A valine on a loop stands out at one end of this site, where most side chains are small or acidic. The target is a DUF4097 domain-containing protein from Jiangellaceae, and the binder is a 71-residue minibinder that lays its second and third helices across the target's loops.

Target sequence: MANETMPAGSGPGVAGADVGGRGLGGPGVRRRPVRRGLSFAGFAAVAFAGLTAVSWITHSHDSVTVSERVDRVEIDVSSGRVEIVGSPSDETRLDFSVKSGWSRDGGIEHSVSGGVLRVTGGCDSGVFGIWCESDVTITVPASATVTADASAGTVVVSGLSGETSLESDAGSIEVSDQRGPLTAHSDAGSVRVTGLDADVAKVTSSAGDVEVEAVSPPRSLDAESSAGSVRVSLPGDVPYDVETDSAVGRELVTVDSVPGARHEIRAFSSAGSVEVVDAR

Starting binder: PNFGKRLAKVLQNPDYAAAYSGIVAKFGQAIEKYAPGGDLEIIEKIMKIFEKTSEIFVDRMMARMEKKANQ

Backbone model:
């Protein structure tokens, strides 16, 4: 019965391929002919278009220091790149890098109440989604609890020791030097974790690769993908209770796999290879 | 629940449509990688996984749309 859900007449998963990615190819080289009657109006129009284009493309960089103490961060953005950096100090800072024709803030809003920093916005709330590229870097105390939810953006996290929960719809997630409990999931993006030094981590993707490199043996690690490869790299000379499965891919386990070991590793893929290997 | 109607509502959001398009593309790549000779048994397995993944995705996006409507 599953075969009837994919009609042969429709191109499965090739929604943009028949366009040839060329919406911009031909029109991108359009030229206005050189004007006869080179008039003051012609020069004014070019100057105005140039000033307008610079204004719309102007790269702005703003920095906001949060004077209140922050022990929890909640981030909900629609697009762009969100970077969260743990600091050894109690400093909390937001750095904006926005490419927008209308506002230097690019539609990113923040507030602090009761020790909670909330950051929201991005491009999905504006009519100018074409030129809404916003990057925000949030520096927080390393011990803060962080929840980040991005629709189409890339999430990059480093140096956190608090509980960290990351979700993205279409963007990739990159995590480095995580010491607190980690949950990371992307629907259509890859999830890559390096320098994992946490007891508990769950790293998943629906349609992307999952890669986890641990520098210390986790107590519990769950790495899963539905359509993508899963690779887990672990410290050697430690026994692990390893469970792997792949419906249509290969499985490779090179670590010391001992049922009942206190370090539990689960690595699953449905349509992809699974590797649980020794980092040396 | 009517999956087709829920999917159509989810796909009205351009970001969710881009995410779903990525899921579809990845499953197409899986078919090319694991069933290059057109092995129908493998293709059926991948399509069953795709159907389950699509249902989970739509449920997650519907929940997110409800959450954002309350903000």
């Amino acid at each position: 019965m599953a075969n009837e859900t994919m009609p042969a007449g429709s191109g499965p998963g090739v929604a943009g391929a028949d366009v040839g990615g060329r919406g911009l190819g031909g029109p991108g080289v359009r030229r206005r002919p050189v004007r006869r009657g080179l008039s003051f109006a012609g020069f004014a129009a070019v100057a105005f278009a140039g000033l307008t284009a610079v204004s719309w493309i102007t790269h702005s960089h703003d920095s906001v220091t949060v004077s209140e103490r922050v022990d929890r961060v909640e981030i909900d953005v629609s697009s762009g790149r969100v970077e969260i950096v743990g600091s050894p100090s109690d400093e909390t800072r937001l750095d904006f890098s926005v490419k927008s024709g209308w506002s230097r803030d690019g539609g990113i809003e923040h507030s602090v109440s009761g020790g909670v920093l909330r950051v929201t916005g991005g491009c999905d709330s504006g009519v100018f989604g074409i030129w809404c590229e916003s990057d925000v870097t949030i520096t927080v105390p390393a011990s803060a609890t962080v929840t980040a939810d991005a629709s189409a953006g890339t999430v990059v996290v480093s140096g956190l020791s608090g509980e960290t929960s990351l979700e993205s719809d279409a963007g990739s997630i990159e995590v480095s030097d995580q010491r607190g409990p980690l949950t990371a999931h992307s629907d259509a993006g890859s999830v890559r974790v390096t320098g994992l030094d946490a007891d508990v981590a769950k790293v998943t993707s629906s349609a992307g690769d999952v890669e986890v490199e641990a520098v210390s043996p986790p107590r519990s690690l769950d790495a899963e993908s539905s359509a993508g490869s899963v690779r887990v790299s672990l410290p050697g000379d430690v026994p692990y209770d390893v469970e792997t499965d792949s419906a249509v891919g290969r499985e490779l386990v090179t670590v010391d796999s001992v049922p009942g070991a206190r370090h539990e590793i689960r690595a699953f893929s449905s349509a992809g290879s699974v590797e649980v290997v020794d980092a040396r | 629940p009517n999956f087709g109607k829920r999917l159509a509502k989810v796909l009205q959001n351009p970001d969710y449509a881009a995410a779903y398009s990525g899921i579809v593309a990845k499953f197409g790549q899986a078919i090319e990688k694991y069933a290059p000779g057109g092995d129908l048994e493998i293709i059926e397995k991948i399509m069953k996984i795709f159907e389950k993944t699509s249902e989970i995705f739509v449920d997650r996006m519907m929940a997110r749309m409800e959450k954002k409507a309350n903000q």

All structures and outcomes here reflect how a prediction model sees the interface, and none comes from an experiment.

The first mutant is Glu44Gln + Glu51Gln + Arg60Thr, all on binder helix 3. Neither glutamate has a steady target contact, while Arg60 forms salt bridges with target Glu167 and Asp187. The modelled interface deteriorates, and the binder can no longer be placed reliably. Losing the arginine's charge pairing is the likeliest cause, though the swaps are not tested separately.

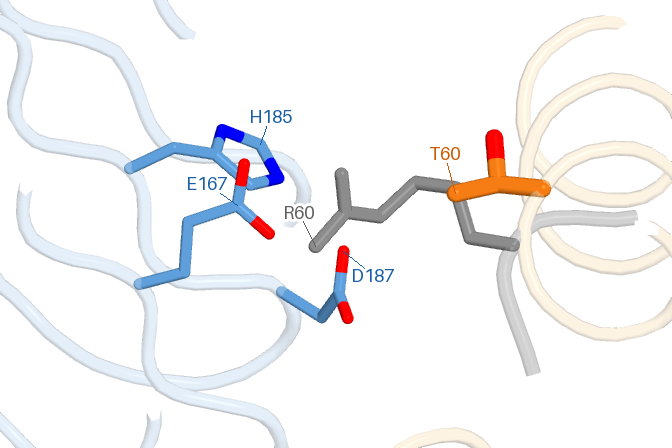
Arg60Thr is shown with the old side chain in gray, the new one in orange, and target Glu167, His185 and Asp187 in blue. The close-ups each come from a single predicted structure, whose polar contacts are dashed; the text counts only contacts that most of the models share.

Phe57His changes a helix 3 ring that rests against target Asp187. Here the modelled interface deteriorates, leaving the binder's position too uncertain to read new contacts. Histidine is smaller and more polar, so it may not supply the packing surface that phenylalanine does.

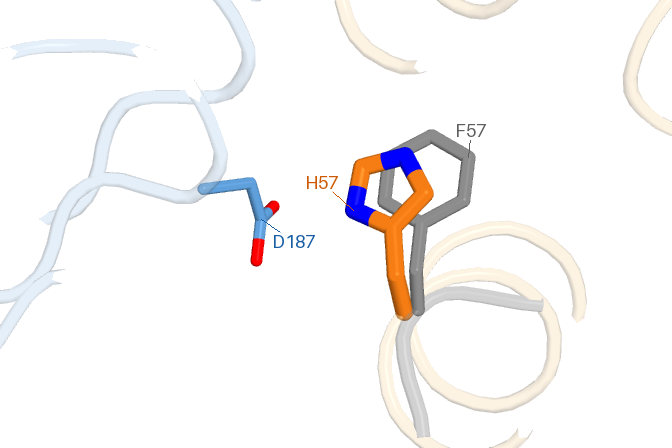
Phe57His appears beside target Asp187, with the mutant laid onto the earlier design's pose.

On helix 2, Tyr16Gln replaces a ring lying against target Asp169. The modelled interface is essentially unchanged, and the starting design stays. Gln16 only grazes Asp169, and binder Arg64 loses its salt bridge to target Glu167. The ring therefore seems dispensable in this setting.

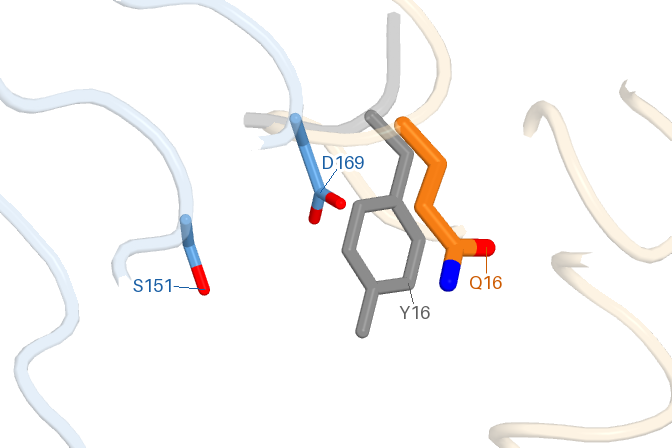
Tyr16Gln is drawn with target Ser151 and Asp169.

The next mutant is Ile23Met + Lys26Arg + Arg64Lys. On helix 2, Ile23 touches target Asp187, Ala188 and Ala207, while Lys26 lies over Ala207 and Ala227 and pairs with Asp209. Arg64, on helix 3, bridges to target Asp149, Glu167 and Asp169. The modelled interface holds about level, and the set is not kept. Met23 loses Ala188, Arg26 adds a hydrogen bond to the Ala227 backbone, and Lys64 retains the salt bridges. These conservative swaps could each be neutral or could offset one another.

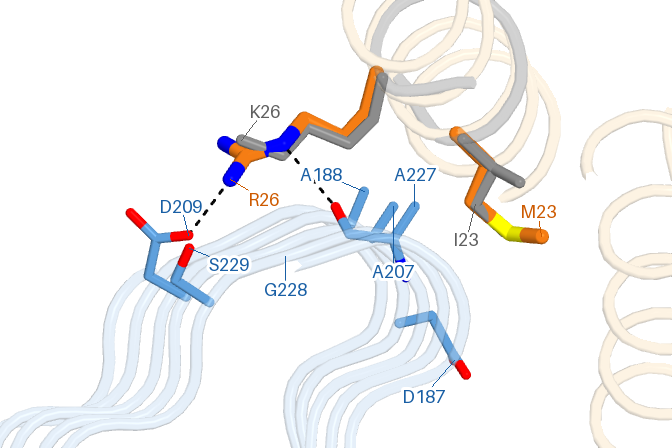
Lys26Arg and Ile23Met are shown with target Asp187, Ala188, Ala207, Asp209 and Ala227.

Arg64Lys now comes alone, at the binder position facing target Asp149, Glu167 and Asp169. The modelled interface improves, making this the best design so far. Lysine keeps the same acidic partners, and binder Phe27 gains contact with target Ser226. The shorter cation may let the helices settle more favorably. The result also suggests that the accompanying swaps in the previous mutant together cancel this benefit.

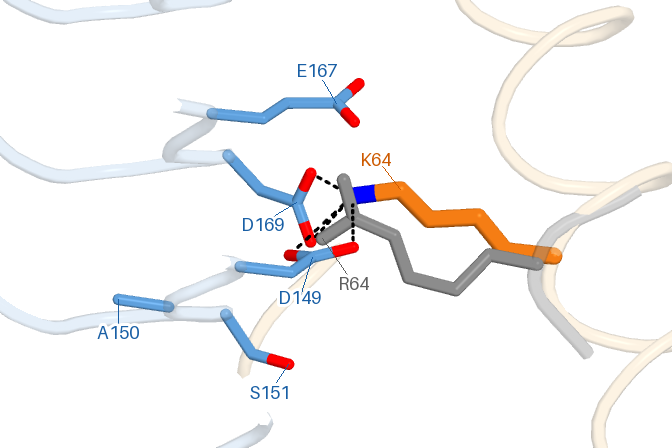
Arg64Lys is shown among target Asp149, Ser151, Glu167 and Asp169.

With Lys64 carried forward, Tyr16Asn removes the binder ring that leans on target Asp169. The modelled interface deteriorates, so tyrosine stays. Asn16 hardly reaches Asp169, much like the glutamine before it, and the contacts do not explain their different outcomes. Asparagine's poorer fit to helices may matter, as may the change of background at position 64.

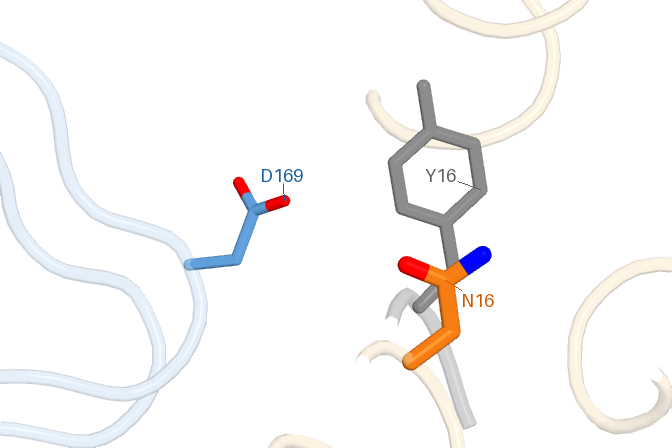
Tyr16Asn is drawn next to target Asp169.

Lys45His alters a helix 3 residue that rests on target Val248, the valine at the end of the site. This swap makes the modelled interface deteriorate. His45 touches target Ala247 instead, and far along the helix, binder Lys64 loses its salt bridge to Glu167. Lysine's flexible hydrocarbon stem probably covers the valine better than a short, polar ring can.

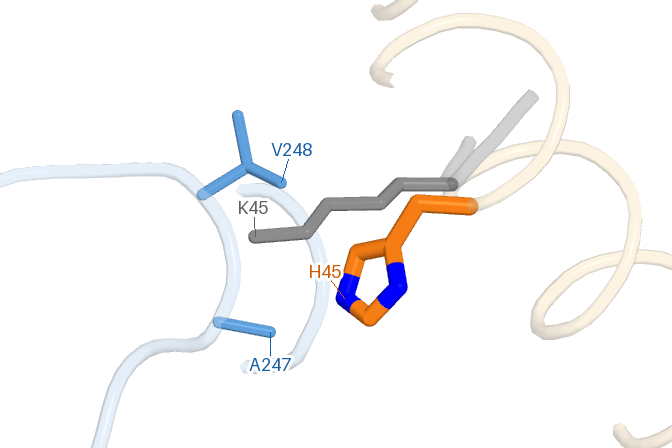
Lys45His appears with target Ala247 and Val248.

Ala30Gln lengthens a helix 2 side chain that only brushes target Ala271. The modelled interface improves greatly, and the mutant becomes the best design so far. Gln30 packs against target Ala227 and Ala271 and hydrogen bonds to the Ala271 backbone. Binder Lys26 also gains contact with target Gly208, and binder Tyr34 now hydrogen bonds to the backbone and side chain of Ser273. Small loop residues leave their backbone accessible, and glutamine appears long enough to fill the gap and reach it.

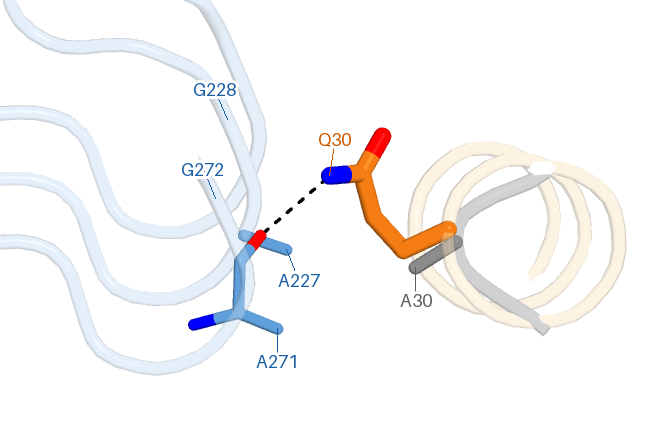
Ala30Gln is shown with target Ala227, Gly228, Ala271 and Gly272.

Lys5Glu + Asp15Phe + Ala18Leu is built on that design. Lys5, on helix 1, has no lasting target contact; on helix 2, Asp15 touches target Ser151 and Ala152, and Ala18 skims Ala170. The modelled interface improves, and all three swaps are carried forward. Phe15 keeps the old contacts and extends to target Ser78, Leu18 settles onto Ala170, and Glu5 stays off the interface. Added nonpolar surface and the removal of an acid facing an acidic site are plausible reasons, but no single swap can be credited.

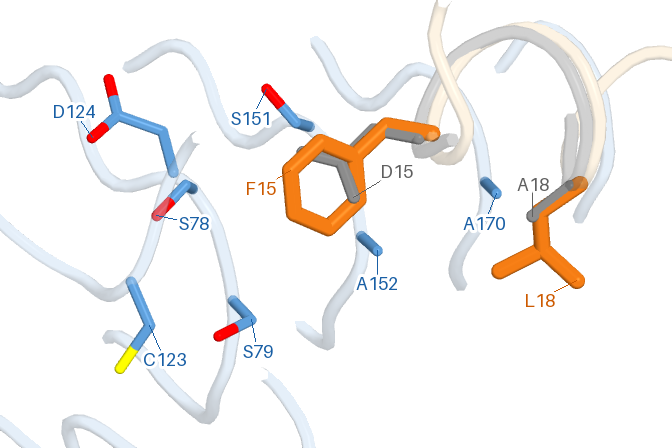
Asp15Phe and Ala18Leu are drawn with target residues including Ser78, Ser151, Ala152 and Ala170.

Lys26Leu takes the charge off a binder residue that lies across target Ala207 and Ala227 and forms a salt bridge with Asp209. Against the best design so far, the modelled interface deteriorates. Leu26 holds only Ala207. Although binder Ile23 gains contact with target Asp187, binder Gln30 and Tyr34 lose their hydrogen bonds to the target backbone, and binder Thr53 leaves Ser226. A long, positive side chain here seems to steady the neighboring contacts as well as its own.

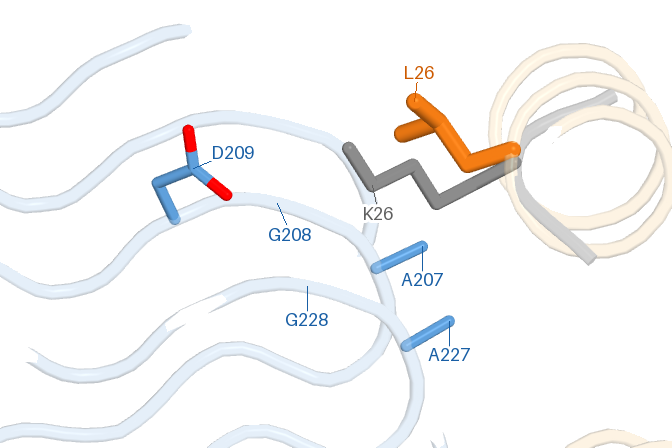
Lys26Leu is shown facing target Ala207, Gly208, Asp209 and Ala227.

Tyr34Asn + Thr53Ala + Lys64Tyr spans the interface. Binder Tyr34 covers target Val248, Gly249 and Gly272 and hydrogen bonds to Ser273; Thr53 touches target Ser226; and Lys64 pairs with target Asp149, Glu167 and Asp169. The modelled interface deteriorates sharply. Asn34 retains only Val248, Ala53 has no steady partner, and Tyr64 merely grazes target Asp76 and Asp149. Binder Gln30 shifts its backbone hydrogen bond from target Ala271 to Ala227. Stripping contacts from both ends at once probably explains the size of the loss, though each swap's share is unknown.

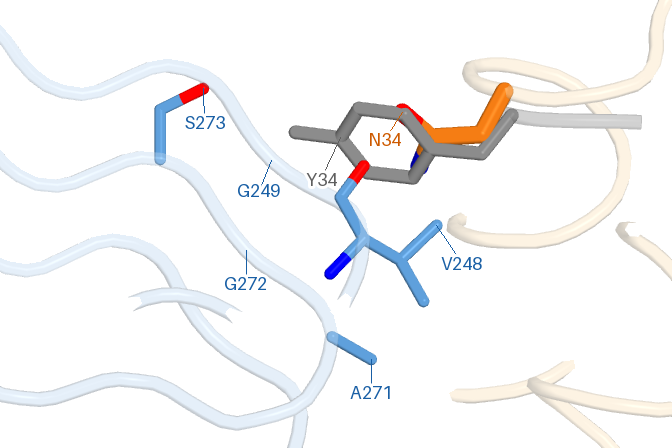
Tyr34Asn appears with target Val248, Gly249, Ala271, Gly272 and Ser273.

Pro14Ser falls early in binder helix 2, where the proline makes no sustained contact with the target. The modelled interface stays much the same, and the swap is not adopted. Serine finds no steady partner either, which likely accounts for the indifference.

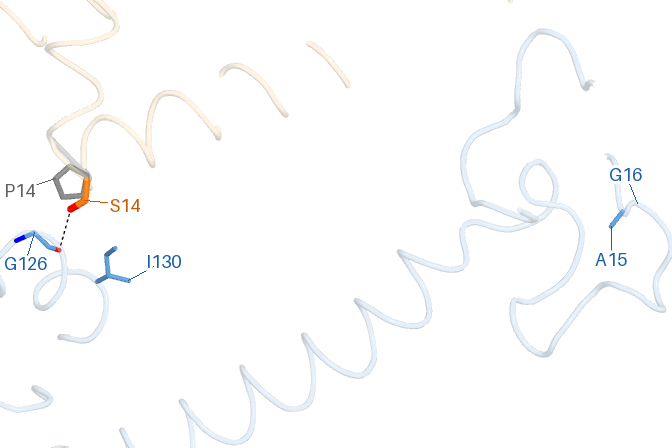
The binder's Pro14Ser is drawn with target Ala15, Gly16, Gly126 and Ile130.

Leu11His changes a helix 1 residue that also lacks a regular target contact. There is no clear change in the modelled interface, and leucine is retained. His11 remains unengaged, consistent with helix 1 contributing little directly to the interface.

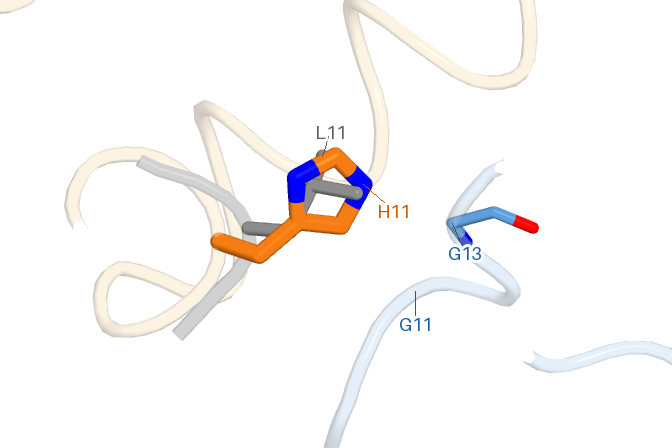
The binder's Leu11His is shown with target Gly11 and Gly13.

Gln30His replaces the binder glutamine that sits against target Ala227 and Ala271 and hydrogen bonds to the Ala271 backbone. The modelled interface deteriorates severely. Histidine makes the same contacts, hydrogen bond included, so these do not explain the result. Its rigid ring may meet the loops with poorer geometry than a flexible amide does.

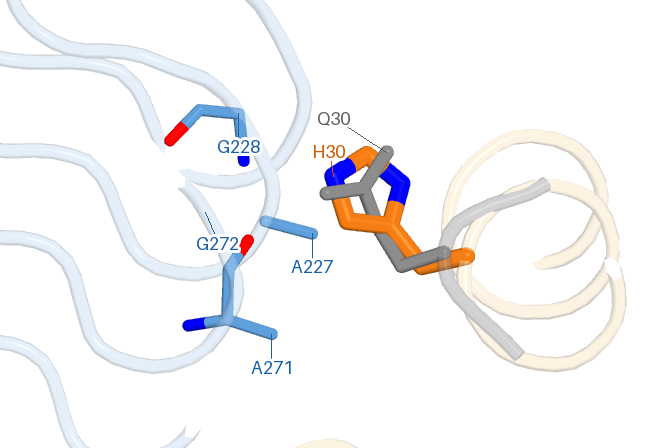
Gln30His is drawn with target Ala227, Gly228, Ala271 and Gly272.

Arg60Tyr puts a neutral ring in place of the helix 3 arginine that bridges to target Glu167 and Asp187. With this swap the modelled interface deteriorates. Tyr60 packs against Glu167 and hydrogen bonds to it, but no longer engages Asp187. A hydroxyl seems a poor substitute for a positive charge between these acids, a reading that also fits the earlier mutant containing Arg60Thr.

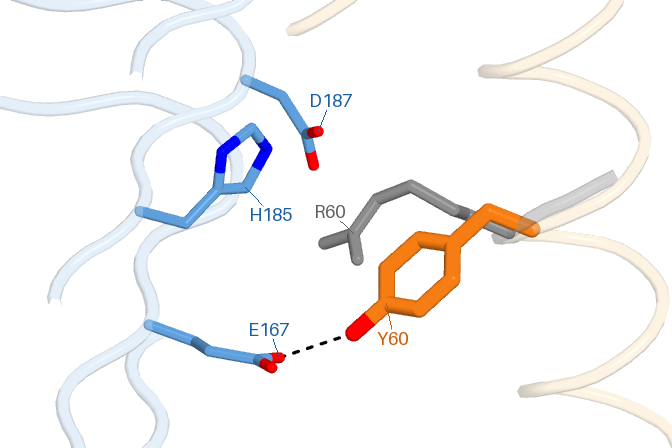
Arg60Tyr is shown beside target Glu167, His185 and Asp187.

The best design overall carries Lys5Glu + Asp15Phe + Ala18Leu + Ala30Gln + Arg64Lys. Its modelled interface is greatly improved over the starting one and is predicted with confidence.

Final binder: PNFGERLAKVLQNPFYALAYSGIVAKFGQQIEKYAPGGDLEIIEKIMKIFEKTSEIFVDRMMAKMEKKANQ

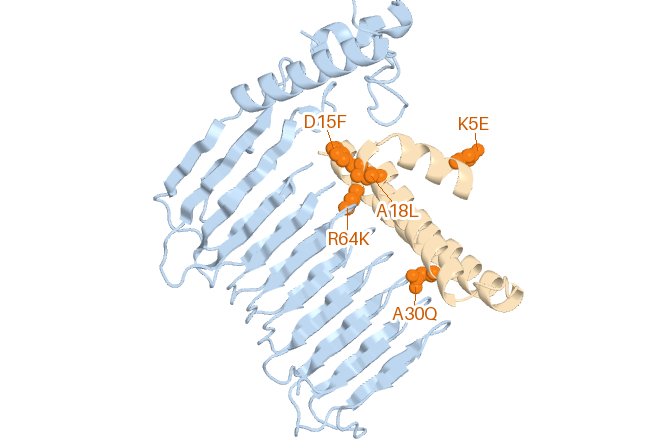
The whole final complex is shown with the target in pale blue, the binder in pale orange, and the side chains that differ from the start as orange spheres.

The predictions favor a binder that meets this target's acids with long, positive side chains. That means lysine at binder position 26 for Asp209, arginine at 60 for Glu167 and Asp187, and lysine in preference to arginine at 64 for Asp149, Glu167 and Asp169. Along the target's alanine- and glycine-rich loops, they favor side chains that both pack and reach the backbone. Binder Gln30 is the clearest case, and Tyr34 appears to play a similar part, though it is only changed alongside other residues.

Packing supports these polar contacts, with binder Phe57 on target Asp187 and binder Lys45 on target Val248. Larger nonpolar residues at binder positions 15 and 18 are favored as part of a combined swap, while positions 11 and 14 tolerate the replacements tried. The predictions argue against neutral replacements at 26 or 60, histidine at 30, 45 or 57, asparagine at 16, and giving up Tyr34, Thr53 and Lys64 together.